User: The target is holo-[acyl-carrier-protein] synthase from Mollicutes.

Target sequence: MSNVGIDIIEIKRIKLSDKFINKILHEDEIQIIKTFNSTKRKKEFLAGRWAAKESIQKIFDEKISMSKINIGYKNEKPTIFNVELRNVSLSISHEKRYCVAVAIVSNQSGG

Starting binder: NPEEEAEEKIEEIEERLAEEIAELIRELFREVEESGGSIELIFRAAAKFMRKAAKAMRKPNDEVDEVEEELAAAQ

Folding the sequences together gives this model.
């Protein structure tokens, strides 16, 4: 178990197959990606979610199914809605071809 | 052939980026370890990592653009 998880995703690796989307995205996130009109925006969204969920996975010894992690928006920022992950803070950054995410656990937040 | 040469150059660029990011990750974990569990210090270390990682990604993006432009000009 670690206090910090990090991941970097190359956006061109993203494939928008239904199988991959269903493996990575929560059903609420699937509703979000469906609202985008361009392949580019869909790939950026999925890359960000994949990087974020990989970062979260690196914190915990027991793996959490990525499709069960629900990242929505709060004050226009990506926010984890899962109650069991309320001590996890998330940051995602896109730079053209690459996306990086960091997840931080606050052990002192108390739960 | 020019396509294969471009692919090799891009692989080299991305390998250098991967090494730079690995170094930034090692720096981040060292700072987290030194923090003694301080939440404020951990957030500061993570914010520094994200800023440096974003900066590190810009140069490879420019270099890959240049390789792709050279390949397109050779067509």
């Amino acid at each position: 178990m670690s206090n910090v998880g990090i991941d970097i995703i190359e956006i061109k690796r993203i494939k928008l197959s239904d199988k991959f989307i269903n493996k990575i995205l929560h059903e609420d996130e699937i509703q979000i990606i469906k609202t985008f009109n361009s392949t580019k925006r869909k790939k950026e969204f999925l890359a960000g979610r994949w990087a974020a969920k990989e970062s979260i996975q690196k914190i915990f010894d027991e793996k959490i199914s990525m499709s069960k992690i629900n990242i929505g928006y709060k004050n226009e920022k990506p926010t984890i809605f899962n109650v069991e992950l309320r001590n996890v803070s998330l940051s995602i950054s896109h730079e053209k071809r690459y996306c990086v995410a960091v997840a931080i656990v606050s052990n002192q937040s108390g739960g | 052939n020019p396509e294969e040469e471009a692919e090799e150059k891009i692989e080299e660029i991305e390998e250098r980026l991967a090494e730079e990011i690995a170094e930034l990750i090692r720096e981040l974990f060292r700072e987290v370890e030194e923090s003694g569990g301080s939440i404020e210090l951990i957030f500061r270390a993570a914010a520094k990592f994200m800023r440096k990682a974003a900066k590190a990604m810009r140069k490879p993006n420019d270099e890959v653009d240049e390789v792709e432009e050279e390949l397109a000009a050779a067509q």

Expert: All structures and binding effects described here are computed predictions, not laboratory measurements.

User: If we introduce I25L+A54S into the starting binder, our first template, should we expect it to improve?

Expert: No, expect a decline. I25, on the binder's first helix, rests against target I6, while A54, on the second, only grazes target S93 and E95. The candidate cannot be placed reliably on the target. Leucine branches differently from isoleucine and serine adds polarity, but either replacement could be responsible.

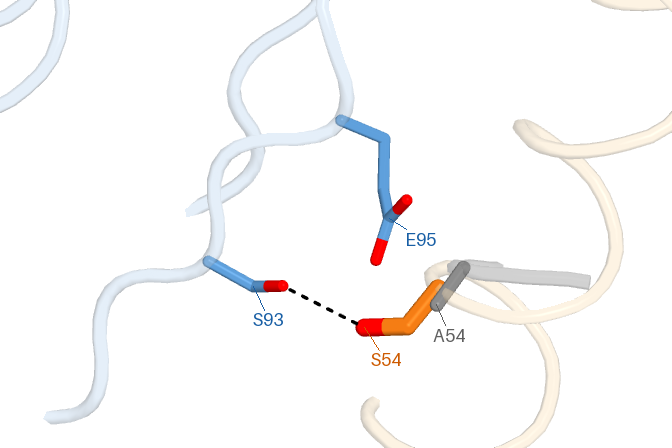
Binder A54S beside target S93 and E95, with the old side chain in gray, the new one in orange and target residues in blue. The close-ups each come from a single predicted structure, whose polar contacts are dashed; a bond that most other predictions lack is treated as absent in the text.

User: Is binding diminished in the L17D variant?

Expert: Yes, predicted binding is diminished. L17, on the first helix, lies against the ring of target Y98, and with aspartate the binder's position becomes uncertain. A short, charged side chain is probably a poor substitute for a hydrocarbon covering an aromatic surface.

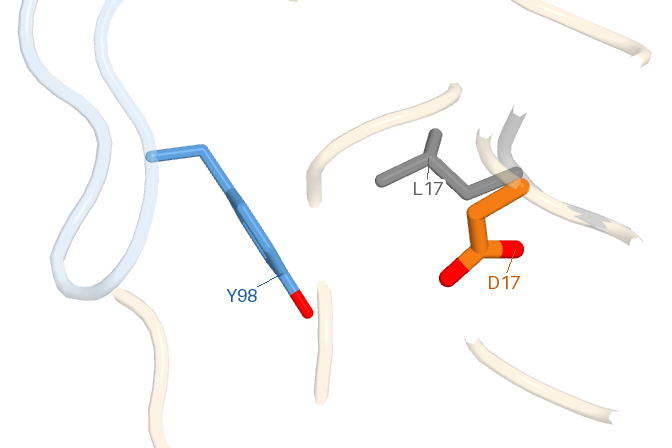
L17D near target Y98, with the variant overlaid on the template's pose.

User: I'm tempted to drop E14R+R58V from the panel. Would that mean missing a better binder?

Expert: No, drop it; predicted binding declines steeply. Binder E14 hydrogen-bonds to target Y98, though it sits near the like-charged target E10, and binder R58 leans on target E95. No dependable complex emerges for the candidate. Arginine at 14 looks complementary to E10, but valine at 58 gives up length and positive charge beside E95, and their effects cannot be separated.

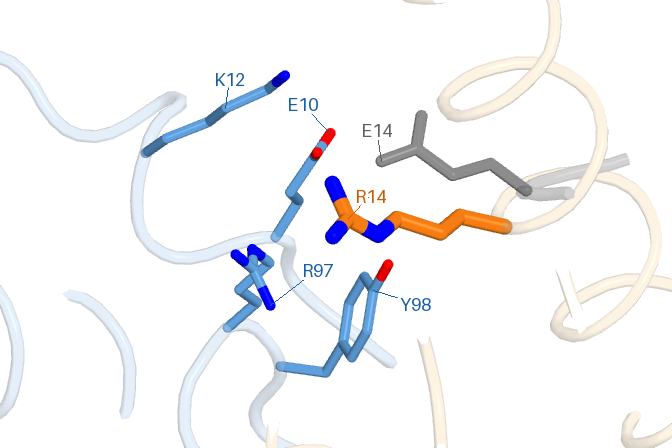
E14R among target E10, K12, R97 and Y98, with the variant superimposed on the template's pose.

User: Does I39H cost us anything in binding?

Expert: No, predicted binding holds about level, and the template stays. Position 39, early in the second helix, touches target S106 with either side chain. Binder I42 gains contact with target I104, while binder F43 loses contact with target S89. A small polar partner like serine may have little preference between isoleucine and histidine.

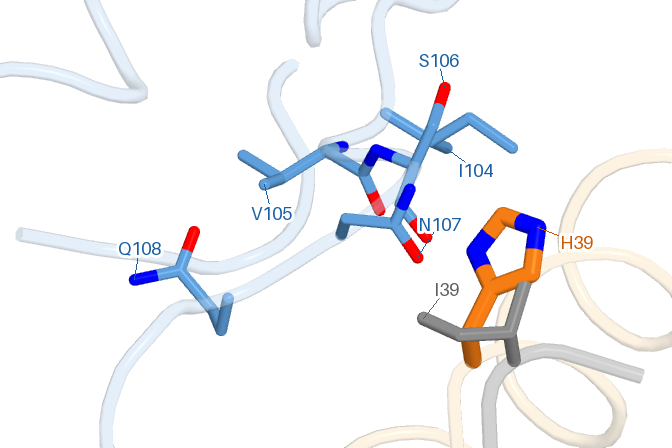
I39H beside target I104, V105, S106, N107 and Q108.

User: Should we expect L17I+D65M to improve the binder?

Expert: No, expect weaker binding. In the template, L17 meets target Y98, and D65, on the second helix, forms salt bridges with target K96 and R97. The candidate's placement is unresolved. Neutral methionine cannot supply those bridges, a plausible cost, although isoleucine may also fit Y98 less well.

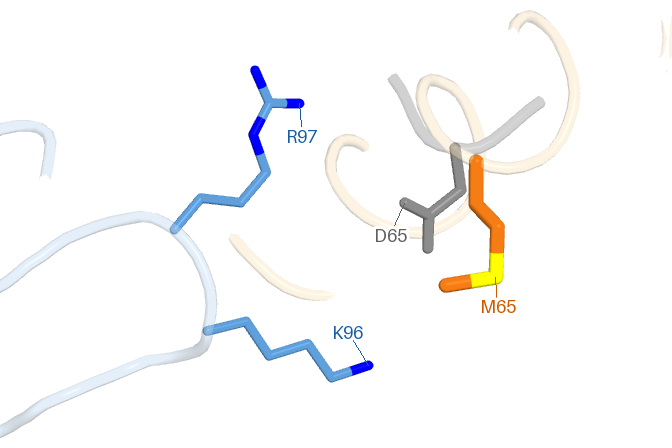
D65M next to target K96 and R97.

User: Is binding diminished with F49E?

Expert: Yes, greatly, according to the prediction. Binder F49, in the middle of the second helix, sits against target I6 and V100, both hydrophobic strand residues. With glutamate, no clear binding arrangement appears. Burying a carboxylate there would probably strip away its water without offering a polar partner in return.

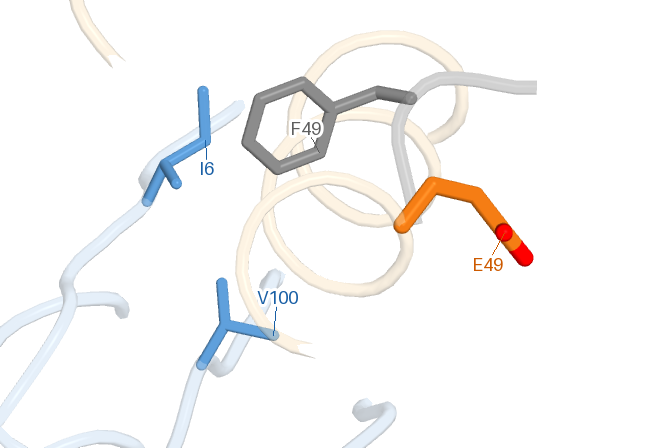
F49E near target I6 and V100, with the variant overlaid on the template's pose.

User: Would dropping V64I mean missing a better binder?

Expert: Yes, keep it; it is predicted to bind far better and becomes the template. Position 64, on the second helix, contacts target R97 both before and after. Isoleucine's extra carbon may cover more of the hydrocarbon stretch of that arginine. However, binder R58 loses its contact with target E95, and binder N61 loses backbone-mediated hydrogen bonds to target E95 and R97, so the contacts alone do not explain such a large gain.

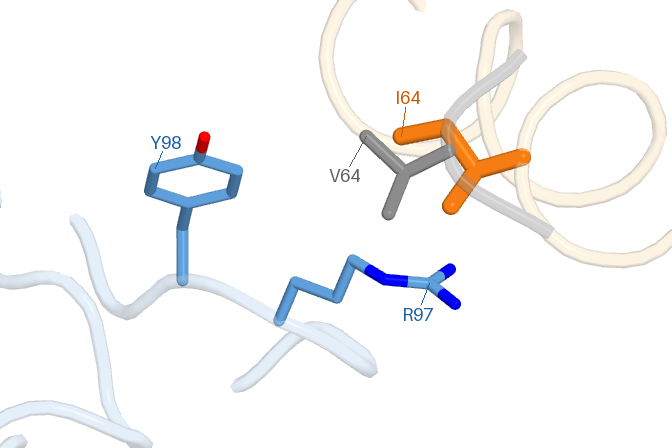
V64I beside target R97 and Y98.

User: Does M50V cost us anything?

Expert: Yes, a great deal of predicted binding is lost. Binder M50, on the second helix, spreads across neighboring target strands, touching S91, I92 and S93 on one and V100, A101 and V102 on the other. The valine candidate has no trustworthy placement. Methionine is long and flexible, and short, branched valine probably leaves much of that surface uncovered despite being hydrophobic too.

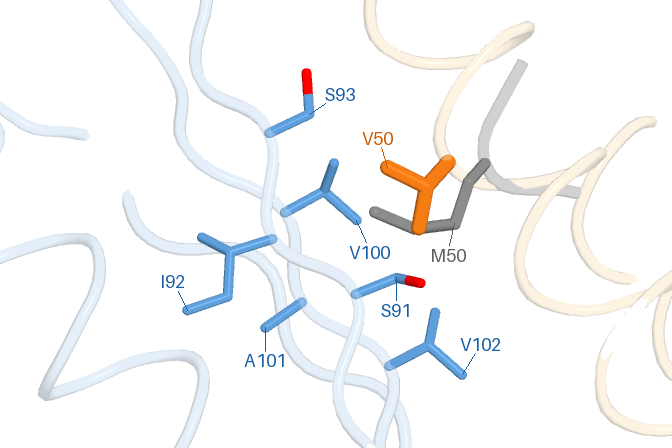
M50V facing target S91, I92, S93, V100, A101 and V102.

User: If we introduce E14K+N61D, should we expect an improvement?

Expert: Yes, improvement is expected, and both replacements enter the template. Binder K14 gives up the glutamate's hydrogen bond to target Y98 but turns the repulsion with target E10 into a salt bridge. On the second helix, D61 keeps the asparagine's contact with target K96 and exchanges a hydrogen bond to target R97 for a salt bridge. Both match the local charge, though neither can be credited alone. The earlier decline with E14R+R58V evidently does not rule out a positive charge at 14.

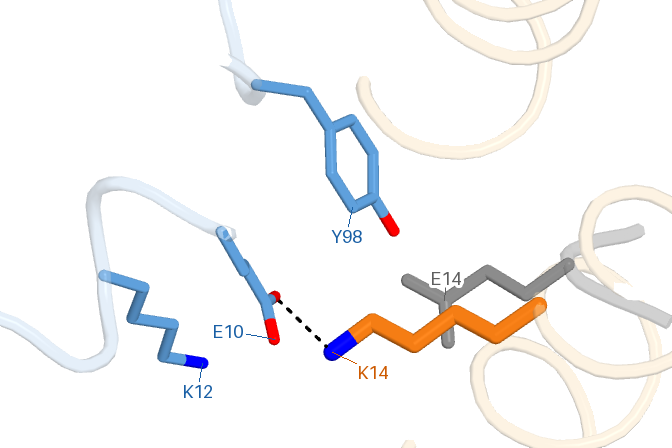
E14K among target E10, K12 and Y98.

User: Is binding diminished in the L28I+E68D variant?

Expert: Yes, it is predicted to fall sharply. In this template, L28 on the first helix just brushes target V4 and I6, while E68 on the second forms a salt bridge with target R97. The candidate's position is uncertain. Both replacements look conservative, but aspartate has less reach than glutamate, and isoleucine suits a helix less well than leucine. Either or both could matter.

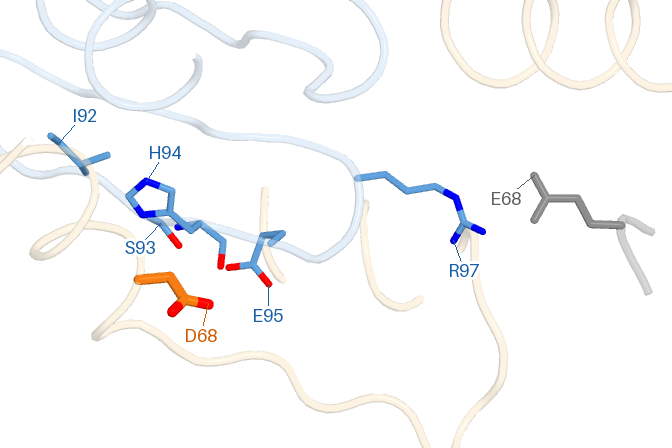
E68D with target I92, S93, H94, E95 and R97, the variant superimposed on the template's pose.

User: I'm tempted to drop I39M. Would we miss a better binder?

Expert: No, drop it; predicted binding declines. Methionine touches target S106, just as isoleucine does and histidine did on the earlier template. The contacts therefore do not explain the loss, and neither alternative gives a reason to move away from I39.

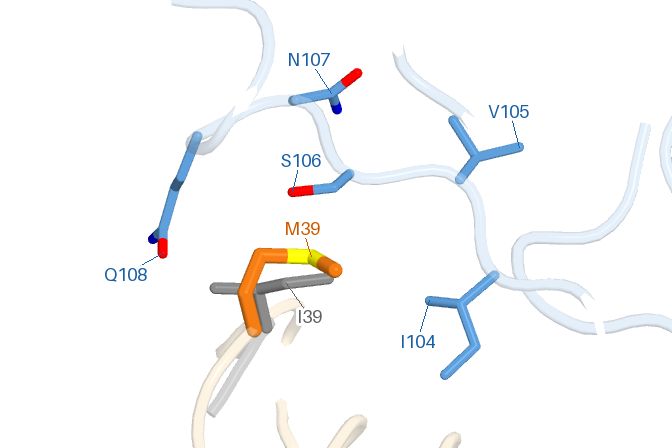
I39M beside target I104, V105, S106, N107 and Q108.

User: Does R58D cost us anything in binding?

Expert: Yes, the predicted loss is large. In the current template, binder R58 makes a salt bridge with target E95. With aspartate, the complex cannot be modelled reliably. Reversing the charge presumably replaces attraction with repulsion. The earlier candidate containing R58V also lacked this long, positive side chain, though it carried a second replacement.

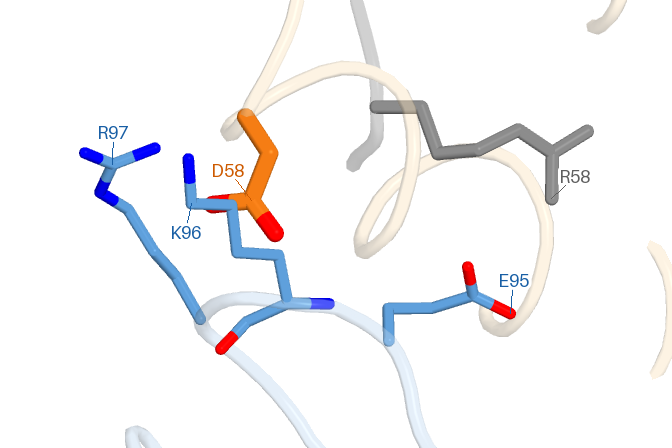
R58D near target E95, K96 and R97, with the variant overlaid on the template's pose.

User: Should we expect the binder to improve with F43Y+E68K?

Expert: No, expect a large decline. Y43, on the binder's second helix, keeps the phenylalanine's contacts with target S89 and I104 and adds a hydrogen bond to S89. K68, however, loses the glutamate's salt bridge with target R97 and puts a positive charge near both R97 and target K12. That repulsion is the likelier cause, but the tyrosine's own effect remains unknown.

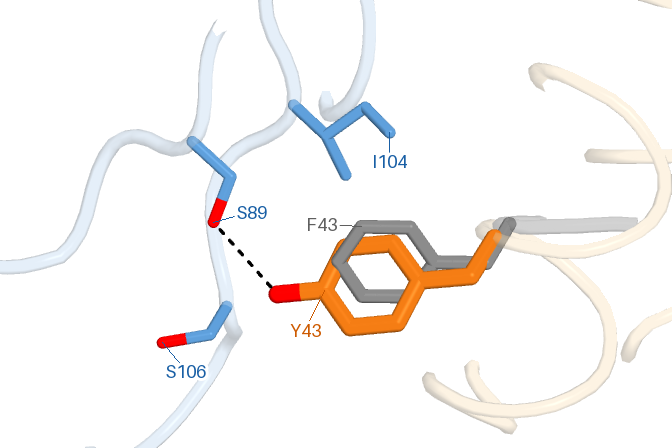
F43Y beside target S89, I104 and S106.

User: Is binding diminished by I21M?

Expert: Yes, predicted binding is much weaker. Binder I21, on the first helix, nestles against target I8, and the methionine candidate has no well-defined placement. Compact isoleucine may fit this template better than a longer, more flexible side chain, although the contacts cannot establish that.

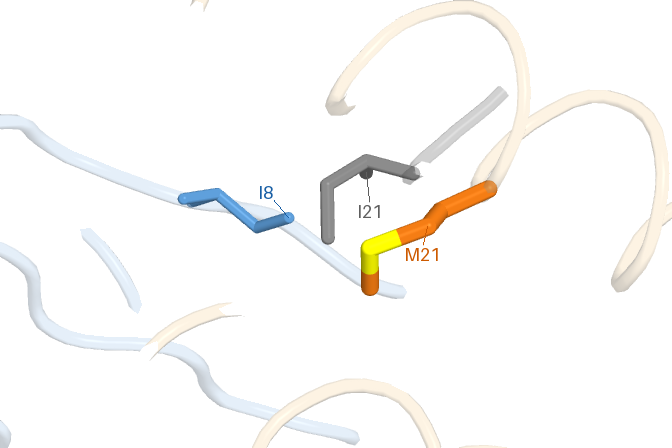
I21M near target I8, with the variant superimposed on the template's pose.

User: Would leaving out L17I+F49Q mean missing a better binder?

Expert: No, leave it out; it is predicted to bind far worse. The replacements alter binder L17's contact with target Y98 and binder F49's with target I6 and V100, and the resulting placement is uncertain. Glutamine is uncharged but still polar, so the decline fits the hydrophobic preference suggested by F49E. L17I may contribute too, since it never appears alone.

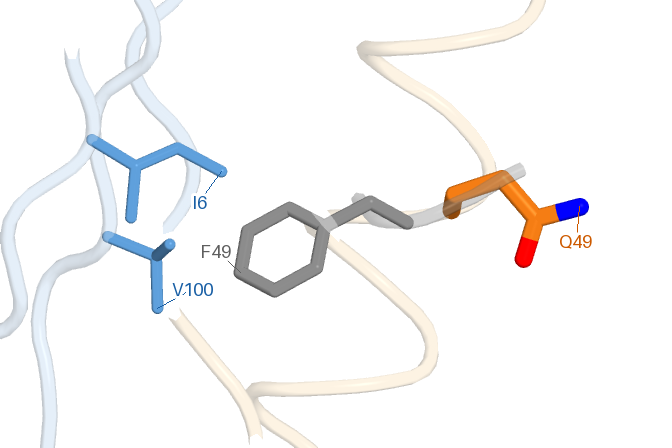
F49Q facing target I6 and V100.

User: Does L17F+P60T cost us any binding?

Expert: No, it gains predicted binding, and the template takes on both replacements. Binder F17 retains the contact with target Y98, now ring against ring. P60, in the second helix, has no consistent target contact, whereas T60 lightly touches Y98. A broader aromatic surface could help, as could relieving the helix of a proline, and the pair does not tell us which.

Elsewhere, binder L28 settles against target I6 and binder R58 against target E95. Binder A54 loses contact with E95, and binder D61 comes close to that like-charged residue.

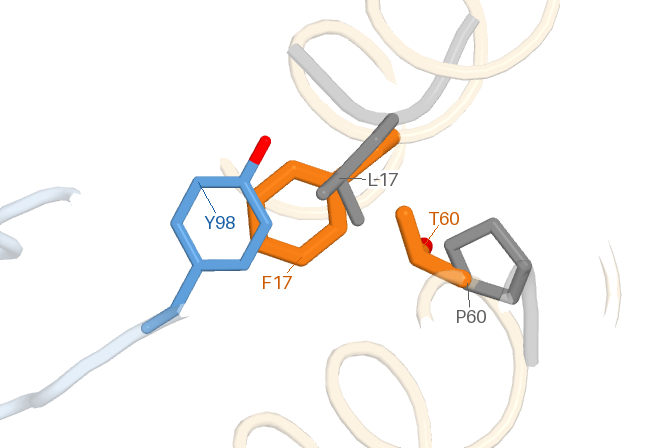
L17F and P60T around target Y98.

User: If we introduce I21M+R44S, should we expect an improvement?

Expert: No, expect no meaningful change, so the template stays. Binder M21 keeps the isoleucine's contact with target I8, and position 44, on the second helix, has no lasting target contact as arginine or serine. Binder M57 gains contact with target C99, while binder M50 loses target A101. The large predicted penalty of I21M alone does not recur, so it seems to depend on context, whether the newer template or the accompanying R44S.

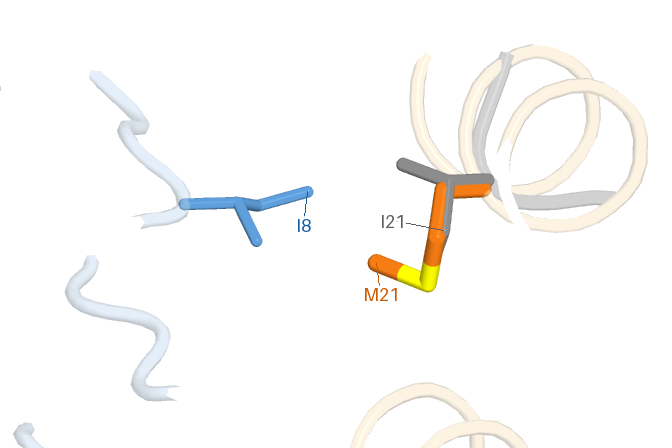
I21M beside target I8.

User: Which design comes out best overall?

Expert: The template carrying E14K+L17F+P60T+N61D+V64I. It is predicted to bind far better than the starting binder, with a confidently modelled interface.

Its sequence is: NPEEEAEEKIEEIKERFAEEIAELIRELFREVEESGGSIELIFRAAAKFMRKAAKAMRKTDDEIDEVEEELAAAQ

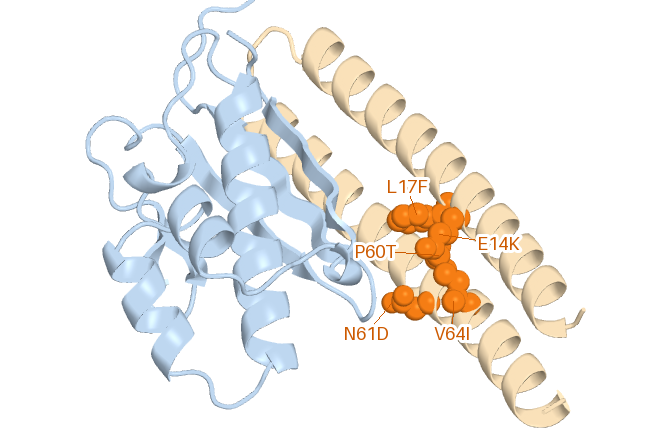
The whole final complex, with the target in pale blue, the binder in pale orange and side chains that differ from the start as orange spheres.

User: What does this target want from a binder?

Expert: The predictions favor hydrophobic helix faces covering the target's strands. Binder F49 against target I6 and V100 and the long M50 across S91–S93 and V100–V102 have the clearest support. Around them, binder I21, I25, L28, F29 and V32 cover target I8, I6 and V4, while binder I42, F43 and A46 meet target I104. Target Y98 appears to suit a nonpolar partner at binder position 17, phenylalanine in the best design.

Beside this surface, the predictions favor matched charges: binder K14 for target E10, binder R58 for target E95, and acidic residues at binder positions 61, 65 and 68 for the target's K96–R97 loop. Isoleucine at 64 against R97 gives the clearest predicted gain from a single replacement.

They disfavor aspartate at 17, polar side chains at 49, shortening M50 to valine, methionine at 39 and reversing the charge at 58. More tentatively, because the evidence comes from paired replacements, they argue against neutralizing D65 and against shortening E68 or making it positive.